Nanobody variants against bacterial holo-[acyl-carrier-protein] synthase

Target, holo-[acyl-carrier-protein] synthase: MVTGIGVDIIEVARIKDGWEKYQDRFLDRLFTSEEVDYCLQRSSPEVHLAARFAAKEAVVKAFGTGLRGMKWTEIEVVNDQSGRPEIKLHNQAELLAKELEIREVLISLSHTKQQAIAYATALA

Starting nanobody, numbered sequentially rather than by an antibody scheme: QLQLVESGGGLVQAGGSMRLSCAASGTIITYLVGWHRQAPGKQRELVAKIMGKYTKYDDSVKGRFTISRDNTKNTVYLQMNSLKVEDTAVYYCAAIVFREGNKEYWGQGTQVTVSS

Here is the predicted structure of the unmutated complex.
């Protein structure tokens, strides 16, 4: 049963500006090292980082609670064997999902050179 | 305006080591920097890149080459160990400046020759 949905659009320029201004502090606050490593393998890492941040925002909106003590790194975008993006929750994000009786979070990502969008569905 | 100057190339025997340097001039601090190489008759290929503290290496050099950065000198290094004849190439550094629409800046290249 769908218990929540969320969507987020982000300007890639926002990611580029934050990254160039704050460097590793920006990346460490928003992304796991695995997420950054994956994006660095791509030809346009900034676009893929933007999509991952949009995904995290969309997940928070699908929960409907705001961040509520979660860290952005606790909402991790991973890829399955076919390369499809999935959500892995850690620590407080995992605990909150259990409290909300969310069994699964599905996402879909899309982007241009300028914008990234993510859609998230929380399932009980 | 960004200018990139490579140095450190030359002749080395197989099994030897060499360190390349890429110095960036001007006021722009480069964050995403890569080393590329082009062997005679081949296409230019990525060897390694560095993005803050994060690094990526081509499989052919993994474990032998190390990319690093000295922000106080605005310089990126490529330490090359256990060199092989097939590492012979012109090595180029390149930087991407995100605020300039991902503009790419390239150095002039430095020759690395590995003799058997």
């Amino acid at each position: 049963m769908v218990t929540g949905i969320g969507v987020d659009i982000i300007e890639v320029a926002r990611i580029k500006d934050g990254w160039e201004k704050y460097q590793d502090r920006f990346l460490d606050r928003l992304f796991t090292s695995e997420e950054v490593d994956y994006c660095l393998q791509r030809s346009s890492p900034e676009v893929h980082l933007a999509a991952r941040f949009a995904a995290k925002e969309a997940v928070v909106k699908a929960f409907g609670t705001g961040l509520r003590g979660m860290k952005w790194t606790e909402i991790e975008v991973v890829n399955d064997q076919s390369g499809r993006p999935e959500i892995k929750l850690h620590n407080q994000a995992e605990l909150l999902a259990k409290e909300l009786e969310i069994r699964e979070v599905l996402i879909s990502l899309s982007h241009t050179k300028q914008q990234a969008i993510a859609y998230a569905t929380a399932l009980a | 305006q960004l200018q990139l100057v490579e140095s450190g190339g030359g002749l080395v025997q197989a099994g030897g080591s060499m360190r390349l340097s890429c110095a960036a001039s001007g006021t722009i601090i480069t964050y995403l920097v890569g080393w590329h190489r082009q062997a005679p008759g081949k296409q230019r290929e990525l060897v390694a890149k560095i993005m803050g503290k994060y690094t990526k290496y081509d499989d052919s050099v993994k474990g032998r080459f190390t990319i690093s950065r000295d922000n106080t000198k605005n310089t990126v290094y490529l330490q090359m160990n256990s060199l092989k004849v097939e590492d012979t190439a012109v090595y180029y550094c390149a930087a991407i400046v995100f605020r300039e629409g991902n503009k790419e800046y390239w150095g002039q290249g430095t020759q690395v020759t590995v003799s058997s």

Every structure and binding outcome here was predicted from a model of the interface, and none was measured.

Trial 1. Predicted affinity after Leu32Arg was reduced. Binder Leu32, in CDR1, had lightly touched target Leu40 and Pro45, and the variant could not be placed with confidence. A long, charged side chain probably suited this nonpolar patch poorly.

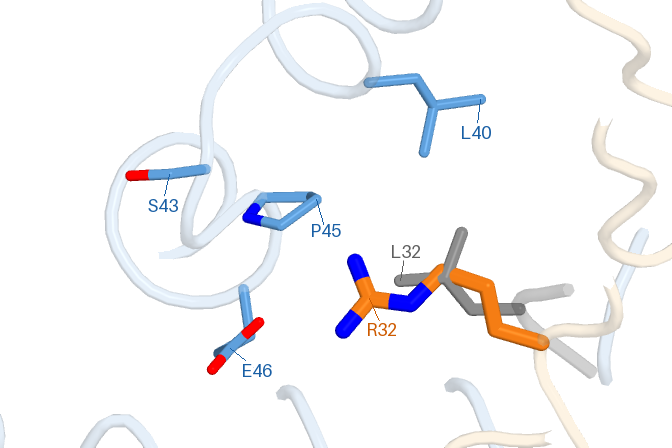
Leu32Arg is shown near target Leu40 and Pro45, with the old side chain gray, the new one orange and target residues blue. Here and below, any dashes link polar atoms that lie close in one sampled model; the text follows the consensus of the predictions, so the two can differ.

Trial 2. With Met51Phe+Gly52His in place, predicted binding fell. In CDR2, binder Met51 had packed against target Trp19, Leu40 and Pro45, while binder Gly52 grazed target Asp24. No reliable pose emerged. Two rings may have crowded a space that had accommodated a flexible methionine and a glycine.

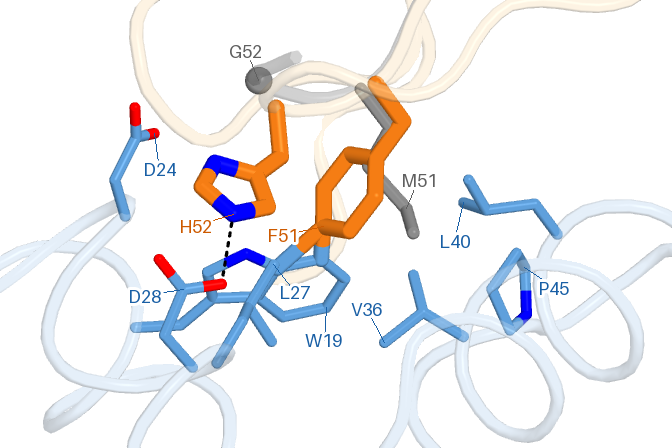
Met51Phe+Gly52His is shown with target Trp19, Asp24, Leu40 and Pro45.

Trial 3. Met51Phe+Tyr54Leu was predicted to be affinity-reducing. Binder Tyr54, also in CDR2, had rested against target Leu27, Ser33 and Val36 and hydrogen-bonded to target Asp28. Leucine could not supply that bond, but the pose was uncertain and the replacement at position 51 may also have contributed.

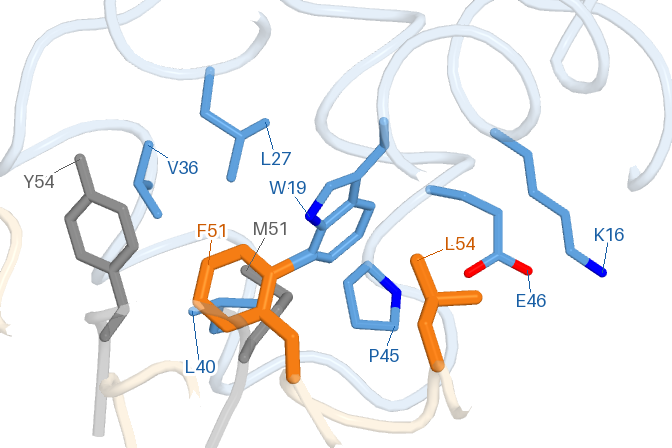
Met51Phe+Tyr54Leu is shown with target Trp19, Leu27, Val36 and Leu40.

Trial 4. In the model, Thr55Phe+Lys56Leu made the binder stickier toward the target. Both CDR2 positions kept their partners: 55 brushed target Leu40, and 56 packed against target Leu40 and Gln41. A more hydrophobic surface beside that target leucine plausibly helped, though neither replacement was tested alone. Both were carried forward.

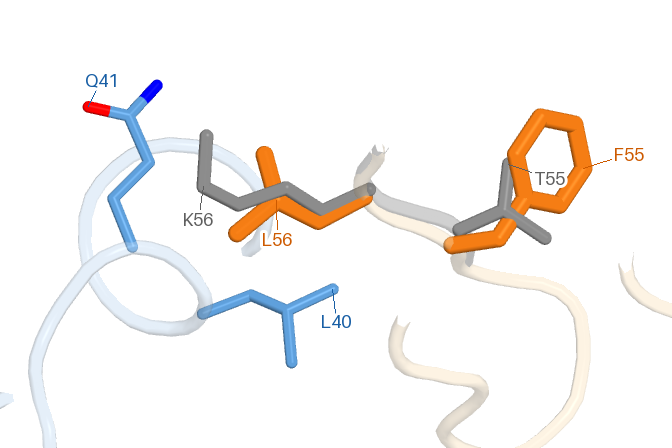
Thr55Phe+Lys56Leu is shown beside target Leu40 and Gln41.

Trial 5. The Leu32Tyr+Tyr54Leu variant was expected to bind far less avidly than the best design so far. Binder Leu32 had by then settled against target Pro45, and binder Tyr54 had kept its packing and its hydrogen bond to target Asp28. The variant had no dependable pose, leaving extra bulk at 32 and loss of the phenol ring at 54 as possible causes.

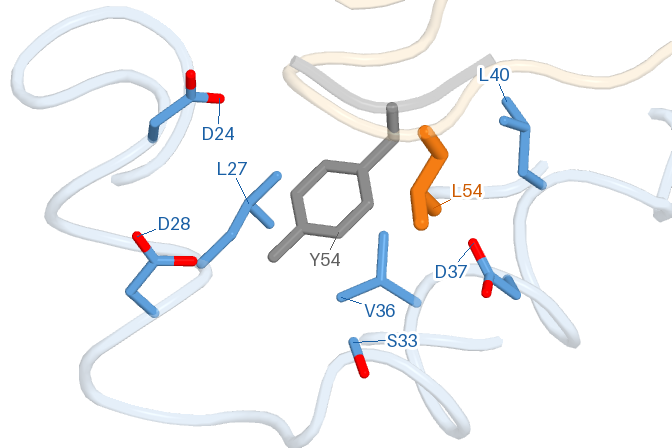
Tyr54Leu is laid onto the earlier design's pose near target Leu27, Asp28, Ser33 and Val36.

Trial 6. For Gly52Pro+Tyr54Val, computed affinity showed a large decline from the best design so far. The model could not position this variant reliably. Proline may have restricted the CDR2 backbone near target Asp24, while valine lacked the reach and the hydroxyl that had linked binder Tyr54 to target Asp28.

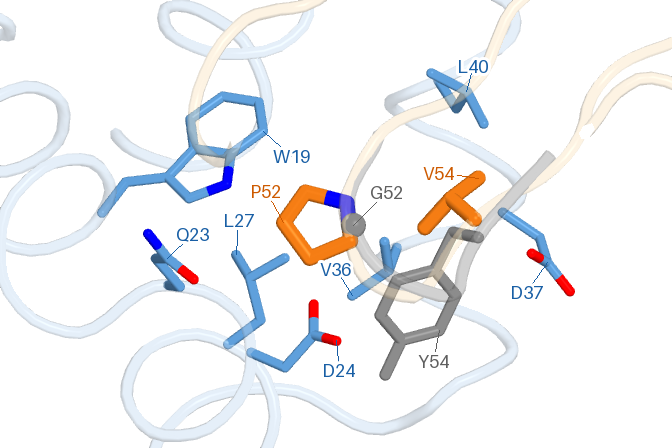
Gly52Pro+Tyr54Val is laid onto the earlier design's pose near target Asp24, Leu27 and Val36.

Trial 7. Predicted affinity after Lys53Tyr was greatly reduced. Binder Lys53, in CDR2, had formed a salt bridge with target Asp28 and met target Asp24 through packing and a backbone hydrogen bond. Tyrosine's contacts were unresolved, but this single replacement suggested that the two acidic residues favored a positive partner.

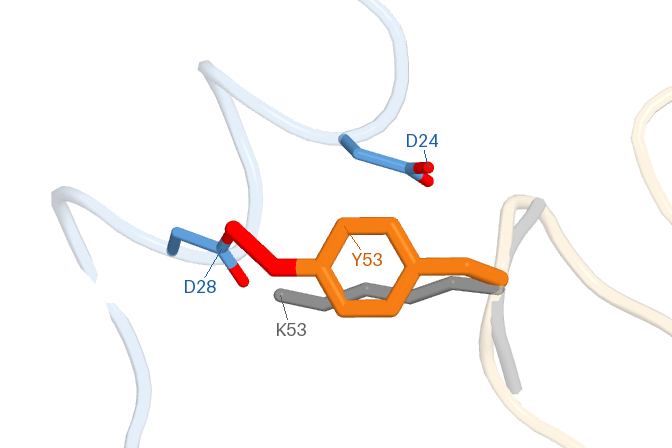
Lys53Tyr is shown beside target Asp24 and Asp28.

Trial 8. With Met51Tyr+Gly52Asn in place, predicted binding fell steeply. Binder Met51 had lain against target Trp19 and Leu40, and the variant yielded no trustworthy pose. As with the phenylalanine variants, a rigid ring may have fitted there less well than methionine, although a second replacement accompanied it each time.

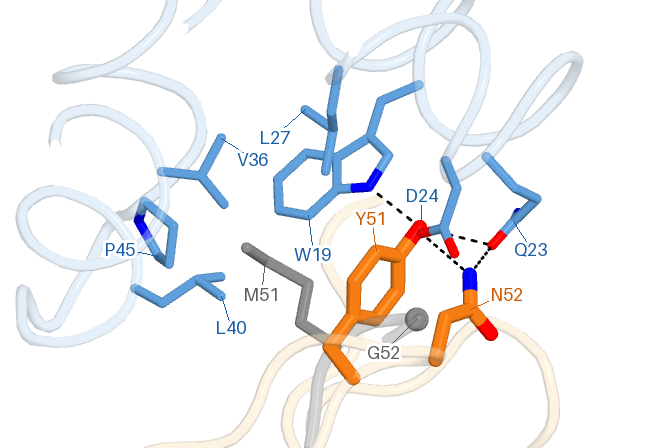
Met51Tyr+Gly52Asn is shown with target Trp19, Gln23, Asp24 and Leu40.

Trial 9. Phe98His+Arg99Asn was predicted to be strongly affinity-reducing. In CDR3, binder Phe98 had packed against target Lys16, Trp19 and Glu46, and binder Arg99 had formed a salt bridge with target Glu20. The new arrangement was uncertain. The pair gave up both hydrophobic surface and a positive charge, and either loss could have mattered.

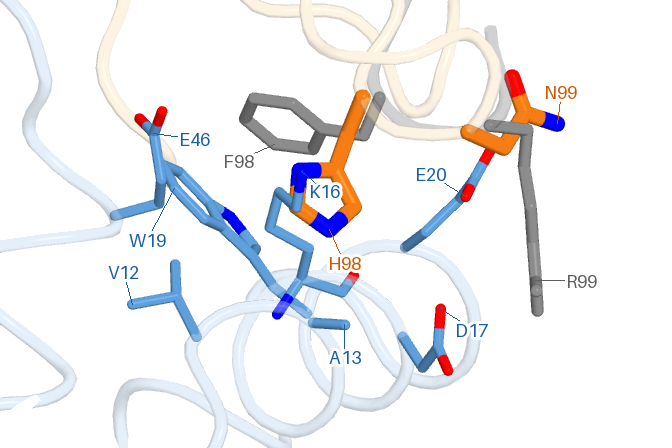
Phe98His+Arg99Asn is laid onto the earlier design's pose near target Lys16, Trp19, Glu20 and Glu46.

Trial 10. In the model, Tyr31Gln+Gly52Asn left the binder about as sticky as before. In CDR1, binder Tyr31 had packed against target Glu20, whereas glutamine also reached target Trp19 and Gln23. Binder Asn52 hydrogen-bonded to target Trp19, Gln23 and Asp24 and packed against target Leu27, but binder Lys53 lost its backbone bond to target Asp24. That loss, with the cost of burying polar groups, may have offset the gains. The pair was not kept, though its tolerance of asparagine pointed toward Met51Tyr as the likelier problem in trial 8.

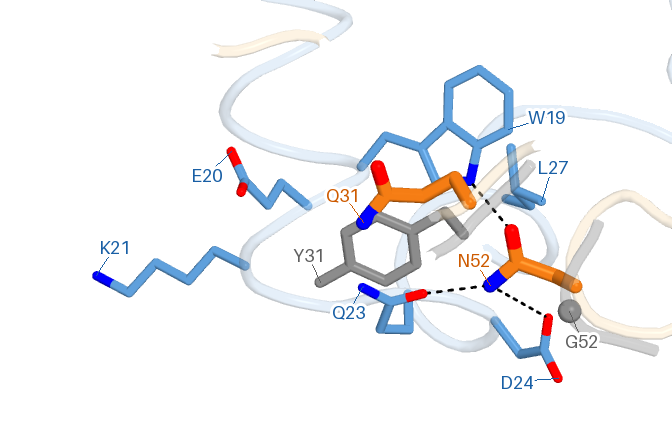
Tyr31Gln+Gly52Asn is shown with target Trp19, Glu20, Gln23 and Asp24.

Trial 11. The Arg99Tyr variant was expected to bind far less avidly than the best design so far. Binder Arg99 had both packed against target Glu20 and paired with its charge. Neutral tyrosine could not form that salt bridge, and no clear pose was found. Together with trial 9, this suggested a preference for positive charge here.

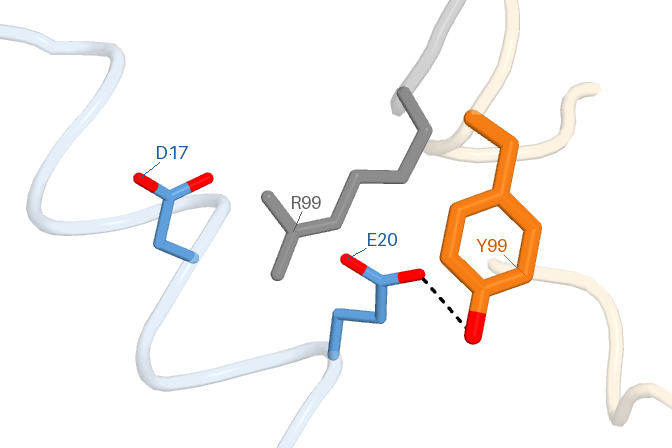
Arg99Tyr is shown beside target Asp17 and Glu20.

Trial 12. For Leu32Phe+Phe55Leu, computed affinity declined from the best design so far. Binder Leu32 had sat against target Pro45, while binder Phe55 only skimmed target Leu40. The variant's placement was unreliable. Crowding at 32 would have fitted the arginine and tyrosine results too, but an effect from 55 could not be excluded.

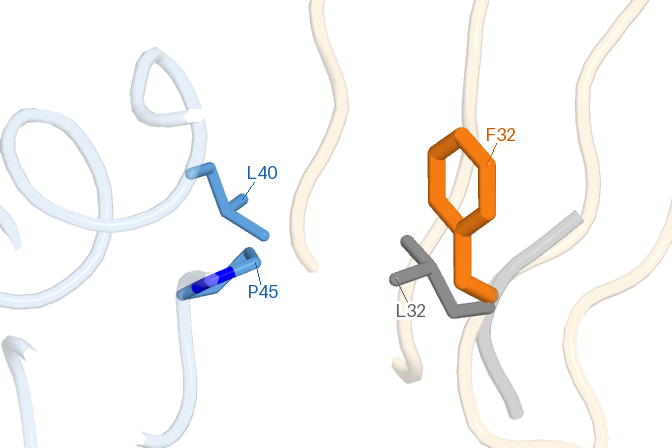
Leu32Phe is shown beside target Leu40 and Pro45.

Trial 13. Predicted affinity after Tyr31Ser was greatly improved. Serine gave up the tyrosine's packing against target Glu20 and only grazed target Trp19. However, neighboring binder Thr30 gained a backbone hydrogen bond to target Trp19 and another hydrogen bond to target Glu20. Removing the bulky ring probably let CDR1 settle against this target helix. The replacement was carried forward.

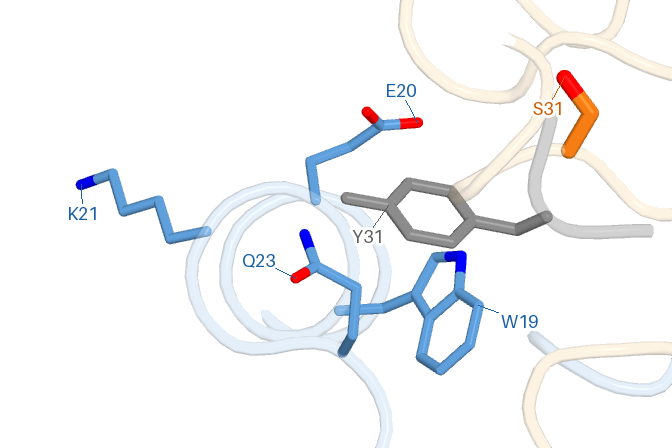
Tyr31Ser is shown with target Trp19, Glu20 and Gln23.

Trial 14. With Leu56Phe in place, predicted binding stayed about level. Phenylalanine packed against target Leu40 and Gln41, as leucine had, so the larger side chain apparently added little. Leucine remained in the best design so far.

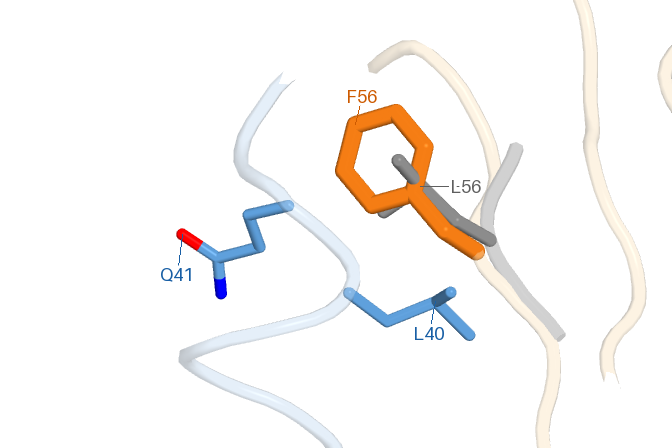
Leu56Phe is shown beside target Leu40 and Gln41.

Trial 15. Ile29Ala+Leu56Ala was predicted to be affinity-enhancing. In CDR1, binder Ile29 had lightly touched target Trp19 and Gln23, and alanine kept only the first of these contacts. Binder Ala56 still packed against target Leu40 and Gln41. The contacts did not explain the gain, and neither replacement could be credited alone. Both were carried forward.

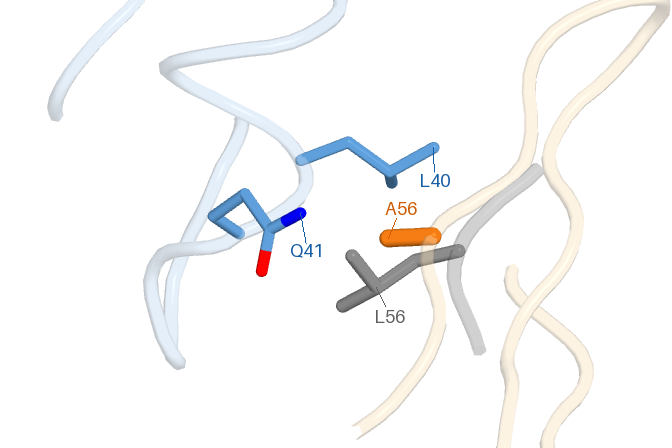
Leu56Ala is shown beside target Leu40 and Gln41.

Trial 16. In the model, Gly52Leu made the binder far less sticky toward the target. Binder Gly52 had only brushed target Trp19 and Asp24, whereas leucine packed against both and against target Gln23 and Leu27. The added contacts did not account for the decline. Leucine may have covered polar groups without offering the hydrogen bonds that asparagine made in trial 10.

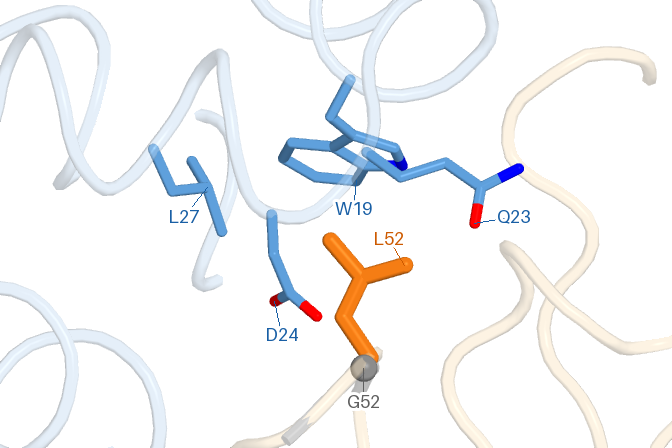
Gly52Leu is shown with target Trp19, Gln23, Asp24 and Leu27.

Trial 17. The Phe98Asp+Asn102Arg variant was expected to bind far less avidly than the best design so far. In CDR3, binder Asn102 had hydrogen-bonded to target Lys16 and Glu46, while binder Phe98 packed against both and against target Trp19. The variant's pose was unresolved. Aspartate removed the ring and may have repelled target Glu46, and arginine may have been too long or repelled target Lys16.

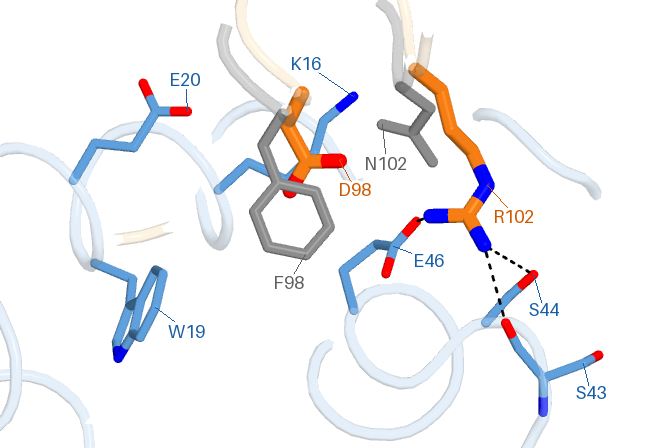
Phe98Asp+Asn102Arg is shown with target Lys16, Trp19 and Glu46.

The best design overall came from trial 15. It differed from the start by Ile29Ala+Tyr31Ser+Thr55Phe+Lys56Ala and was predicted to bind far better.

Final nanobody: QLQLVESGGGLVQAGGSMRLSCAASGTIATSLVGWHRQAPGKQRELVAKIMGKYFAYDDSVKGRFTISRDNTKNTVYLQMNSLKVEDTAVYYCAAIVFREGNKEYWGQGTQVTVSS

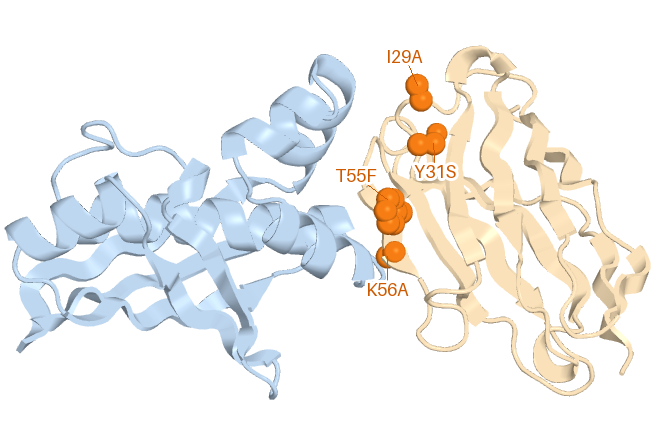
The whole final complex is shown with the target pale blue, the binder pale orange and the side chains that differ from the start as orange spheres.

On this largely helical site, the predictions favored a binder that engaged through all three CDRs. In CDR1, a small serine at binder position 31 accompanied hydrogen bonds from binder Thr30 to target Trp19 and Glu20, while binder Leu32 met target Pro45. In CDR2, the favored binder residues were flexible Met51 against target Trp19, glycine at 52, positive Lys53 by target Asp24 and Asp28, and Tyr54 for both packing and hydrogen bonding. Binder Lys49, never varied, hydrogen-bonded to the backbone of target Leu40 and Arg42. Binder position 56 accepted nonpolar side chains from alanine to phenylalanine. In CDR3, the predictions favored the binder's aromatic Phe98 and polar Asn102 near target Lys16 and Glu46. They also favored binder Arg99 by target Glu20, although the final model showed packing there without the salt bridge.

The predictions argued against larger side chains at binder position 32, rings at 51, leucine or proline at 52, neutral replacements at 53 or 99, and loss of the tyrosine at 54 or the phenylalanine at 98. Of these cautions, only Gly52Leu, Leu32Arg, Lys53Tyr and Arg99Tyr were tested singly, so the others were less certain.